Interviewer: The target is phosphoenolpyruvate--glycerone phosphotransferase.

Target sequence: MIGIILVSHSQKITDGTKEMIEEMTGKCDQVRIISAGGTGDGRIGTNAIMIMEAIEANKDCQNIFIFCDIGSAVLSSESAVDLIEDSELLSKVEIIDAPLVEGSFAVAVKSTVTQEKEEILSELSYL

Starting nanobody, numbered sequentially: DVQLQASGGGSVQAGGSLRLSCVASQNIFSSYAMGWYRQVPGSQRERVALISGDRTHYAGSVEGRFTISRDNAKNSIYLQMNNLKPEDSAVYYCRAAYGGSYWGQGTQVTVSS

The two are predicted to dock like this:
Amino acid sequence: MIGIILVSHSQKITDGTKEMIEEMTGKCDQVRIISAGGTGDGRIGTNAIMIMEAIEANKDCQNIFIFCDIGSAVLSSESAVDLIEDSELLSKVEIIDAPLVEGSFAVAVKSTVTQEKEEILSELSYL
Amino acid sequence: DVQLQASGGGSVQAGGSLRLSCVASQNIFSSYAMGWYRQVPGSQRERVALISGDRTHYAGSVEGRFTISRDNAKNSIYLQMNNLKPEDSAVYYCRAAYGGSYWGQGTQVTVSS
């Protein structure tokens, strides 16, 4: 199972990106898309605790890839990673330097046909 | 650079209460996840409570007994510890996280039965 966490200042952006990816991949047991944008209360912003909780709830994934839309979402995601206590879980988590929509889509689609991290992430070279 | 100063530790009998305070050197509350960790000698540091915005997160062992709060005007977070147990005895550390982490010095909490 590959986990993809979407982080943006807007929950609507991450919900829409999740919906688009799942429409294209269908119901797939190889990839899980997690919408973690916004603050959890409908306001614009990010929340490192919410991102951390999303990571910990998906520790059954072999890899977790985090995509962010802008720099402050990256900082919140870095803070969330720093809050994780489980070192095995930490070894599975990466913040990906790629565009939120295009990058997460490419990685999600590739994850439906391979679970090999290097093969999955090679899709980002076409962006 | 953020400096954190923790205080309020001490000795108390089981069932008692303590309140920990952590003062930050600058205003960091809208951007940082803040929290409390504890460590018993020979063990790894354990996450106790976190606060970021309106969201809080507690370790299962302290939920319902401990309350994290903040006072933005005083650049401070607090940990109200009620119904203390001997297993709550540890050095307590405060933390601020935003793209990296800053740690305060520890404050000893000792709970006797």
């Amino acid at each position: 199972m590959i986990g993809i966490i979407l982080v943006s200042h807007s929950q609507k952006i991450t919900d829409g990106t999740k919906e688009m990816i799942e429409e294209m991949t269908g119901k797939c047991d190889q990839v899980r898309i997690i919408s973690a944008g916004g603050t959890g209360d409908g306001r614009i912003g990010t929340n490192a605790i919410m991102i951390m909780e999303a990571i910990e709830a998906n520790k059954d994934c072999q890899n977790i890839f985090i995509f962010c839309d802008i720099g402050s979402a990256v900082l919140s995601s870095e803070s969330a990673v720093d809050l994780i206590e489980d070192s095995e879980l930490l070894s599975k988590v990466e913040i990906i330097d790629a565009p939120l929509v295009e990058g997460s889509f490419a990685v999600a689609v590739k994850s439906t046909v391979t679970q090999e991290k290097e093969e999955i992430l090679s899709e980002l070279s076409y962006l | 650079d953020v400096q954190l100063q923790a205080s309020g530790g001490g000795s108390v009998q089981a069932g008692g209460s303590l309140r920990l305070s952590c003062v930050a050197s600058q205003n960091i509350f809208s951007s940082y996840a803040m929290g409390w960790y504890r460590q018993v000698p020979g063990s790894q540091r354990e996450r106790v409570a976190l606060i970021s915005g309106d969201r809080t997160h507690y370790a299962g062992s302290v939920e319902g007994r401990f309350t994290i709060s903040r006072d933005n005007a005083k650049n401070s977070i607090y940990l109200q510890m009620n119904n203390l147990k001997p297993e709550d005895s540890a050095v307590y550390y405060c933390r601020a996280a935003y793209g990296g982490s800053y740690w305060g010095q520890g404050t000893q909490v000792t709970v006797s039965s």

Designer: All structures and binding effects here are computed, not measured.

Interviewer: The first trial changes the binder's S to T at position 52 and Y to L at 98. S52 lies against target I49 and makes a backbone hydrogen bond with target N47, while Y98 rests on target L75.

Designer: Predicted binding is much weaker. No reliable binding pose emerges, so contacts cannot explain the loss.

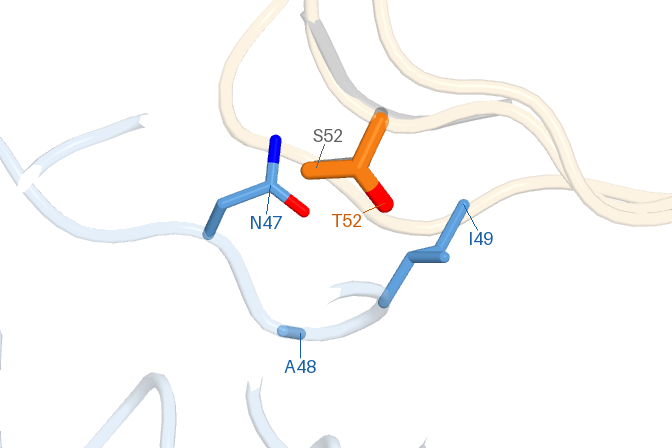
S to T at 52 near target N47, A48 and I49, with the old side chain gray, the new orange and the target blue. Throughout, dashed lines are the polar contacts of just the one model drawn; the text counts only contacts that most of the models share.

Interviewer: What about S to N at 52, A to Q at 97 and Y to R at 98? In CDR3, A97 only grazes target S79 and L83.

Designer: Predicted binding is essentially unchanged. N52 adds a hydrogen bond to target N47 and Q97 bonds to target S79 and D82, while R98 makes little contact. Burying polar groups may cost as much as their bonds return.

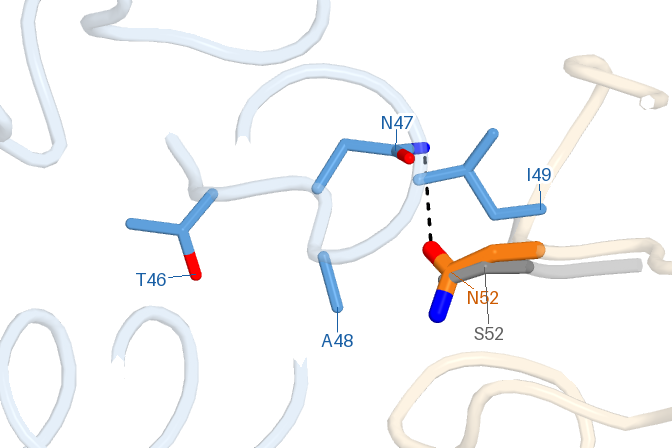
S to N at 52, with target T46, N47, A48 and I49.

Interviewer: Next come G to Y at 53 and G to K at 99. G53 brushes target N47, and G99 has a backbone hydrogen bond with target S79.

Designer: The pair is predicted to be tolerated, without benefit. Y53 leans on target T39 and R43, but K99 finds no lasting partner and Y98 leaves target L75. Gains and losses may cancel.

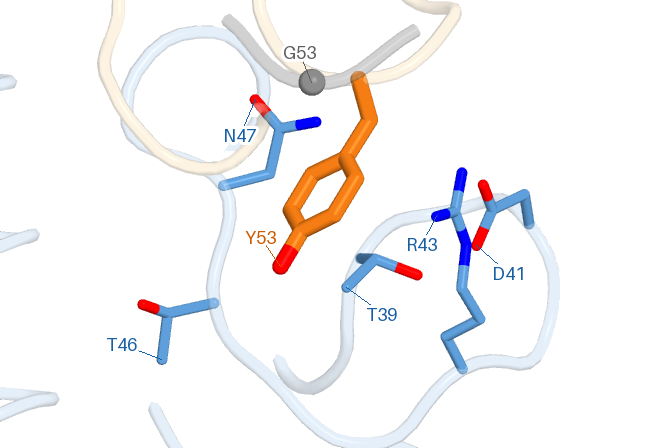
G to Y at 53, with target T39, D41, R43, T46 and N47.

Interviewer: And G to I at 53, with G to Y at 100, which skims target D82?

Designer: That is expected to reduce affinity. I53 hardly reaches target R43, and Y100 still only skims D82. Both add greasy bulk near charged residues, apparently with little to rest against.

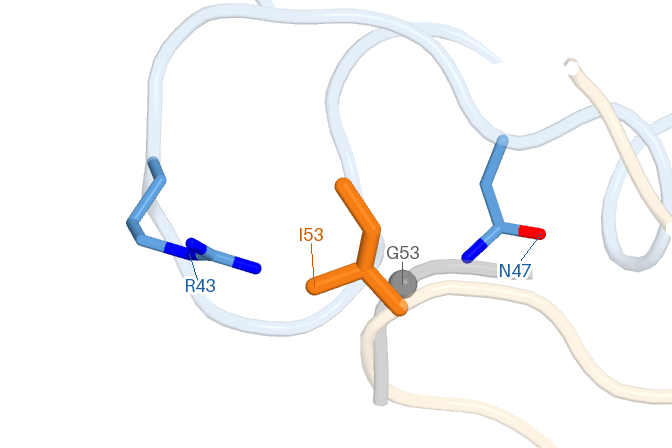
G to I at 53, with target R43 and N47.

Interviewer: Now take A to V at 33, in CDR1, and A to H at 97. A33 lightly touches target A48 and L83, as A97 does target S79 and L83.

Designer: These mutations are expected to enhance affinity, and they enter the working design. V33 nestles against target I49 and L83, while H97 meets target S79 and hydrogen-bonds to D82. Filling space beside the helices probably outweighs the contacts lost by binder R95, Y98 and G99, though neither mutation can be credited alone.

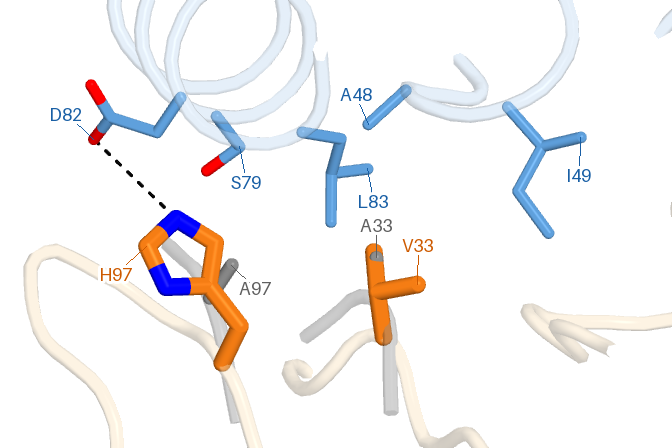
A to H at 97 and A to V at 33, with target A48, I49, S79, D82 and L83.

Interviewer: In CDR2, consider G to S at 53, D to G at 54 and R to G at 55. D54 forms a salt bridge with target R43, close to the like-charged D41. R55 lies along target N47, I49 and M50 and bridges to E53.

Designer: This is predicted to be severely damaging. S53 and G54 make backbone hydrogen bonds, but both salt bridges disappear, as does the bond from S52 to target N47. Two added glycines may also loosen the loop.

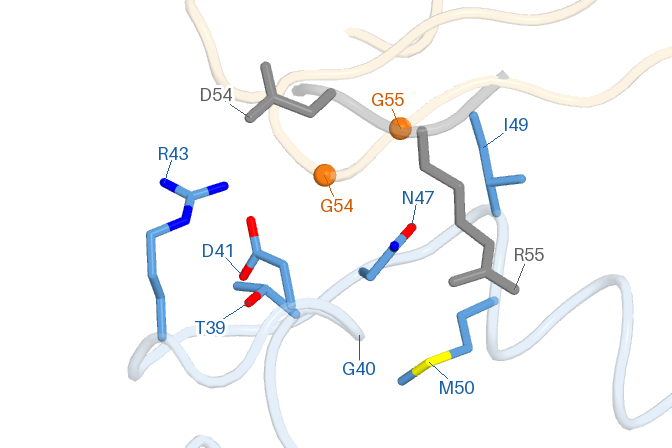
R to G at 55 and D to G at 54, with target residues including R43, N47, I49 and M50.

Interviewer: How about T to S at 56 and R to L at 95? T56 grazes target I49 and E53, and R95 grazes target D82 and L83.

Designer: Predicted binding is weaker. Neither replacement holds a contact, and the nanobody sits differently. The old contacts are too light to explain this clearly.

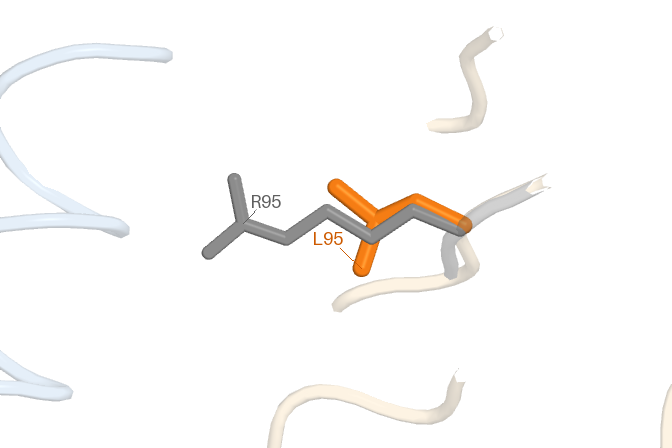
R to L at 95, with the old binder overlaid on the new pose and no target residue near enough to draw.

Interviewer: Suppose S becomes G at 52, beside target N47 and I49, and G becomes L at 99, now just brushing target S79.

Designer: That is expected to hurt. G52 keeps the backbone bond but gives up the fit against I49, L99 finds no partner, and H97 slips off S79. The lost packing is a plausible cause.

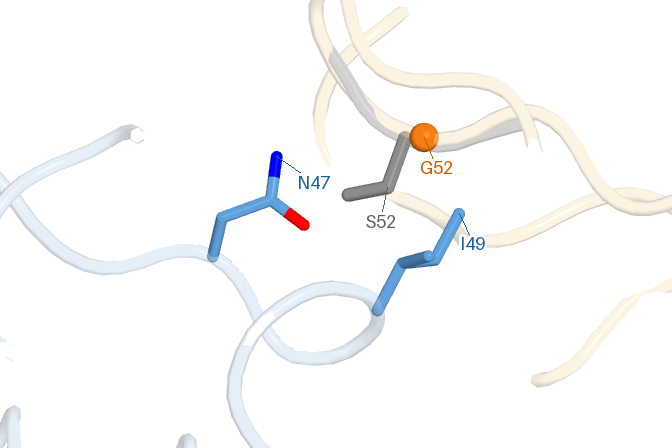
S to G at 52, with target N47 and I49.

Interviewer: S to G at 52 returns, with R to Y at 55, the residue bridging to target E53.

Designer: The combination is expected to reduce affinity. Y55 covers similar surface and hydrogen-bonds to E53, but lacks the charge, and G52 hardly meets target N47 or I49. Either loss could matter.

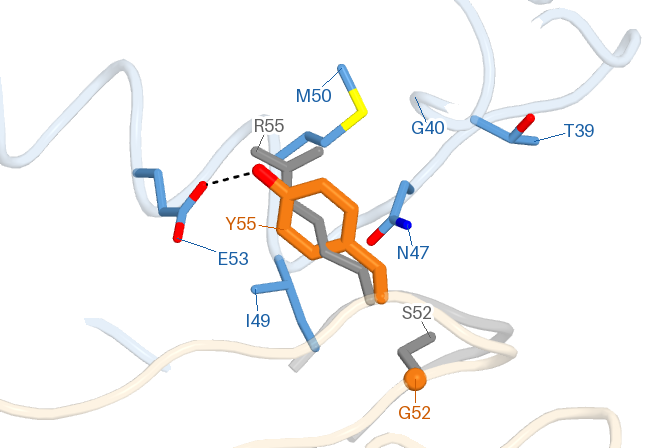
R to Y at 55 and S to G at 52, with target residues including N47, I49, M50 and E53.

Interviewer: What of S to Y at 52, over target I49, and H to F at 57? H57 sits against target M52 and E53, hydrogen-bonding to the latter.

Designer: Predicted binding is far weaker. Both rings make contact, but F57 cannot form that hydrogen bond. Covering a carboxylate with a nonpolar ring is probably costly, and Y52 may fit poorly too.

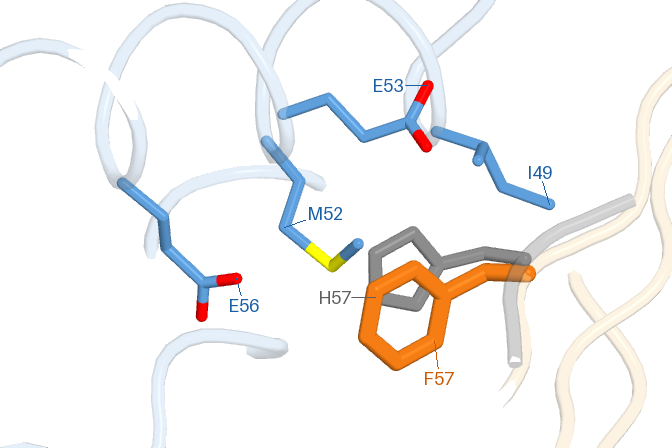
H to F at 57, with target I49, M52, E53 and E56.

Interviewer: Another trial combines R to H at 55, T to L at 56 and Y to D at 98. R55 pairs with target E53, T56 grazes it, and Y98 skims target L75.

Designer: Together they are predicted to be damaging. H55 trades the salt bridge for a hydrogen bond and loses target N47, while L56 and D98 contribute little contact. A mostly neutral histidine seems a poor substitute for arginine.

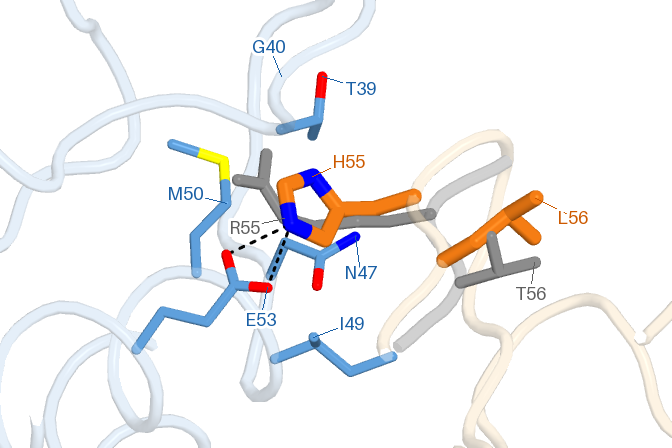
R to H at 55 and T to L at 56, with target residues including N47, I49, M50 and E53.

Interviewer: And S to A at 52 with R to S at 55, both residues that contact target N47 and I49?

Designer: They are expected to hurt badly. A52 loses the backbone bond to N47. S55 bonds to N47, but appears too short to reach target M50 and E53.

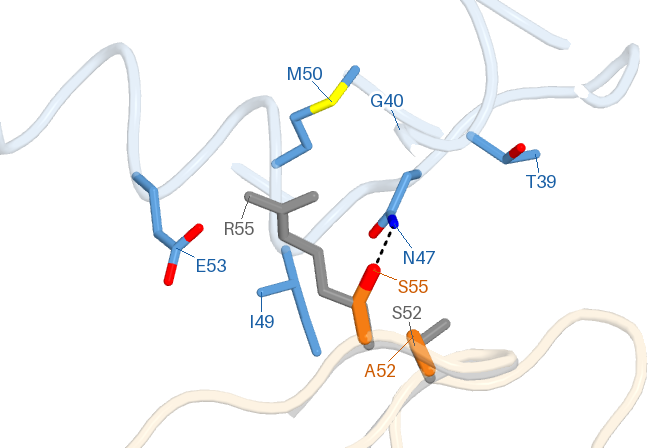
R to S at 55 and S to A at 52, with target residues including N47, I49, M50 and E53.

Interviewer: Next are L to F at 50, I to V at 51 and Y to S at 98. L50 fits against target I49, M52 and L83. I51 and Y98 only brush target I49 and L75, respectively.

Designer: This is expected to reduce affinity sharply, despite new salt bridges from binder R47 and R95. F50 and framework R47 both lose target M52, while V51 and S98 stay peripheral. The hydrophobic patch may suit leucine's shape better than a flat ring.

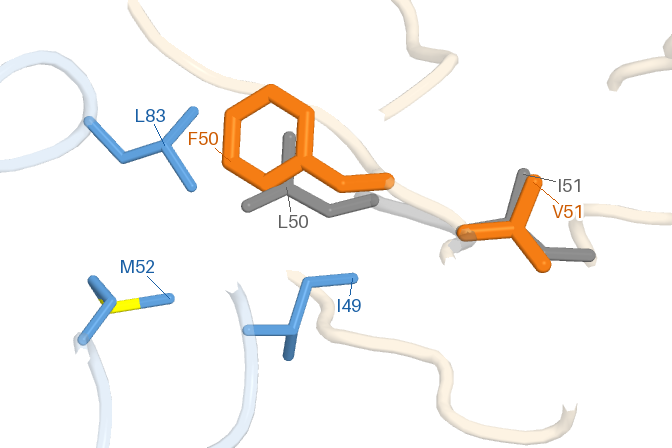
L to F at 50 and I to V at 51, with target I49, M52 and L83.

Interviewer: What happens with S to Q at 52, at target N47 and I49, plus Y to R at 98, at the edge of target L75?

Designer: Predicted binding is stronger, and both join the working design. Q52 keeps the old contacts, lies against N47 and hydrogen-bonds to the backbone of target A48. R98 only grazes target S79. Glutamine's reach to the start of that helix is the likelier explanation, though it is not isolated.

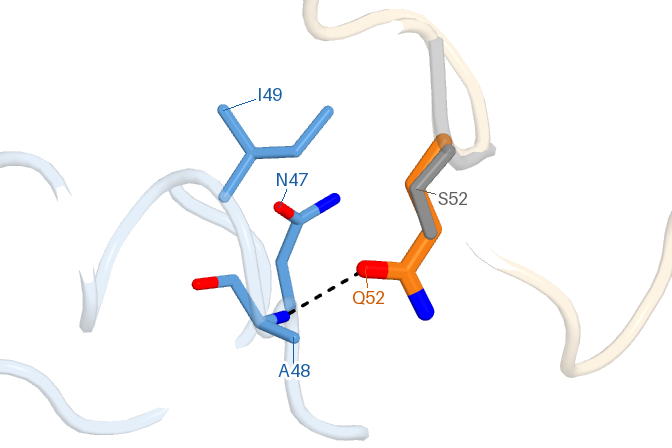
S to Q at 52, with target N47, A48 and I49.

Interviewer: Now consider L to A at 50, R to K at 55 and H to R at 97. L50 covers the target's hydrophobic patch, R55 bridges to target E53, and H97 contacts target S79, D82 and L83.

Designer: The set is expected to hurt. R97 and R95 gain salt bridges with D82, but A50 largely vacates the patch and K55 misses target M50 and E53. V33 and binder R47 lose contacts too. New charge pairs apparently cannot repay all that.

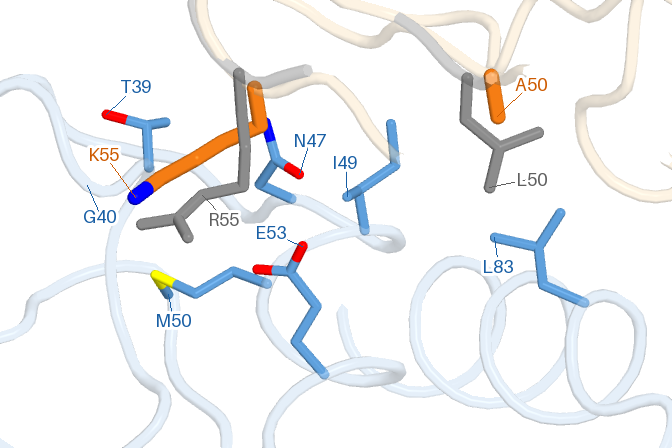
R to K at 55 and L to A at 50, with target residues including I49, M50, E53 and L83.

Interviewer: How do I to L at 51 and D to S at 54 fare? I51 skims target I49, and D54 sits between attraction to target R43 and repulsion from D41.

Designer: They are predicted to be tolerated, with binding about level. L51 remains marginal, and S54 hydrogen-bonds to D41. Relieving the repulsion may offset losing the salt bridge.

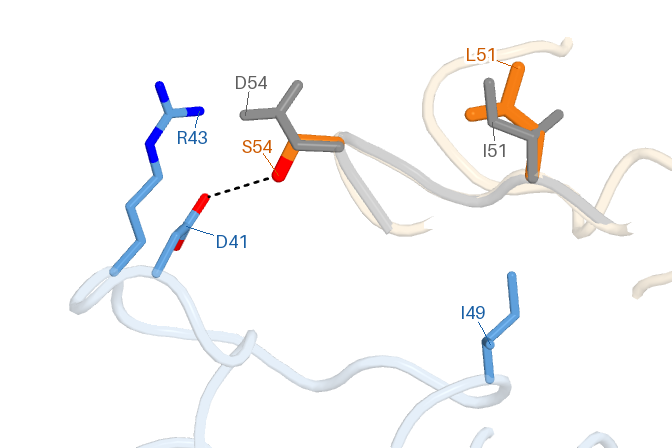
D to S at 54 and I to L at 51, with target D41, R43 and I49.

Interviewer: Then there are G to D at 53, D to T at 54 and H to L at 97. G53 has no lasting contact, D54 pairs with target R43, and H97 bonds to target D82.

Designer: These are predicted to be advantageous, and the working design takes all three. D53 inherits both the R43 salt bridge and the nearness to target D41, while T54 makes little contact. L97 fits against target S79, D82 and L83, R95 bridges to D82, and G99 regains its S79 bond. Leucine may fill the space while leaving D82 free for arginine.

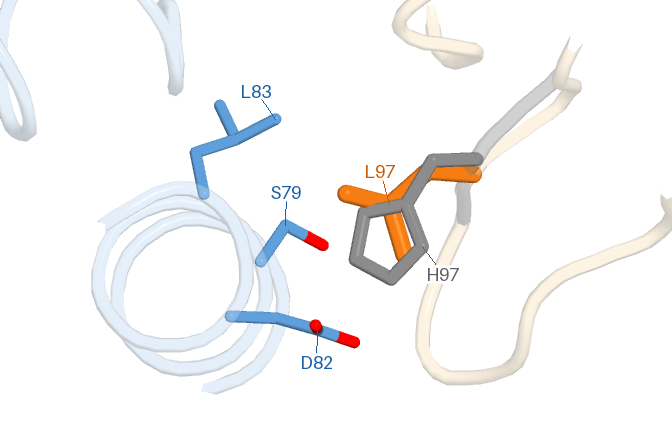
H to L at 97, with target S79, D82 and L83.

Interviewer: What about Q to H at 52, R to Y at 55 and G to L at 99? Q52 now bonds with target N47, A48 and I49, R55 with target E53, and G99 with target S79.

Designer: Predicted binding is much weaker. H52 keeps only its contact with I49, Y55 replaces the salt bridge with a hydrogen bond, and L99 swaps S79 for target L75. Losing so many polar anchors probably explains it.

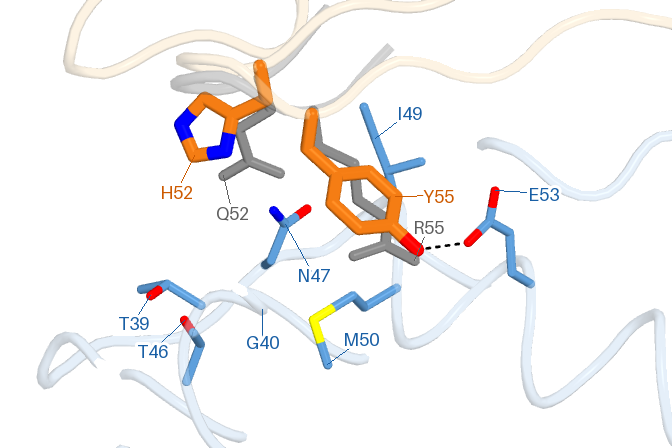
R to Y at 55 and Q to H at 52, with target residues including N47, I49, M50 and E53.

Interviewer: And R to G at 55 with R to A at 98? R55 spans target N47, I49, M50 and E53, while R98 grazes target L75 and S79.

Designer: That is expected to reduce affinity greatly. G55 hardly meets I49, A98 holds no contact, and Q52 loses N47. R55 may support its neighbors as well as gripping the target.

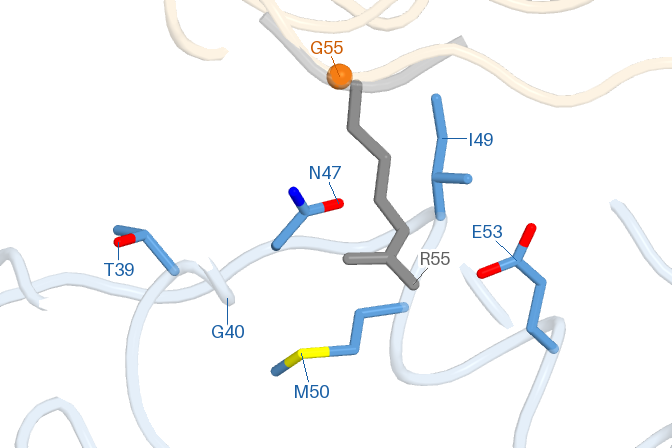
R to G at 55, with target residues including N47, I49, M50 and E53.

Interviewer: Which design is best overall?

Designer: The working design with V33, Q52, D53, T54, L97 and R98. Its predicted binding is far stronger than at the start, and its modelled interface is confident.

Final sequence: DVQLQASGGGSVQAGGSLRLSCVASQNIFSSYVMGWYRQVPGSQRERVALIQDTRTHYAGSVEGRFTISRDNAKNSIYLQMNNLKPEDSAVYYCRALRGGSYWGQGTQVTVSS

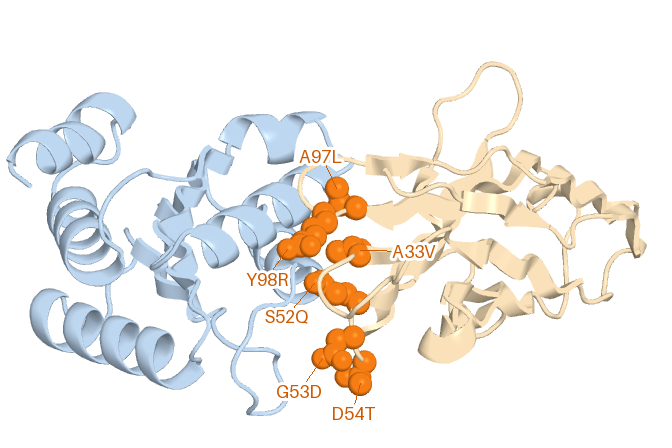
The final complex, target pale blue and binder pale orange, with side chains that differ from the start as orange spheres.

Interviewer: What does this target want from a binder?

Designer: The predictions favor medium-sized aliphatic side chains at binder positions 33, 50 and 97, covering target I49, M52 and L83 between them. At 52 they favor glutamine, whose amide can reach the target backbone at A48 and I49.

Around that center, they favor partners for the target's charges: binder R47 for E56, R55 and H57 for E53, R95 for D82, and an aspartate at 53 or 54 for R43. G99 supplies a backbone bond to target S79.

They argue against replacing R55, even with lysine, against shrinking or aromatizing L50, against glycine, alanine or rings at 52, and against removing the hydrogen bond at 57. Since every trial combines mutations, each of these single-position preferences remains an inference.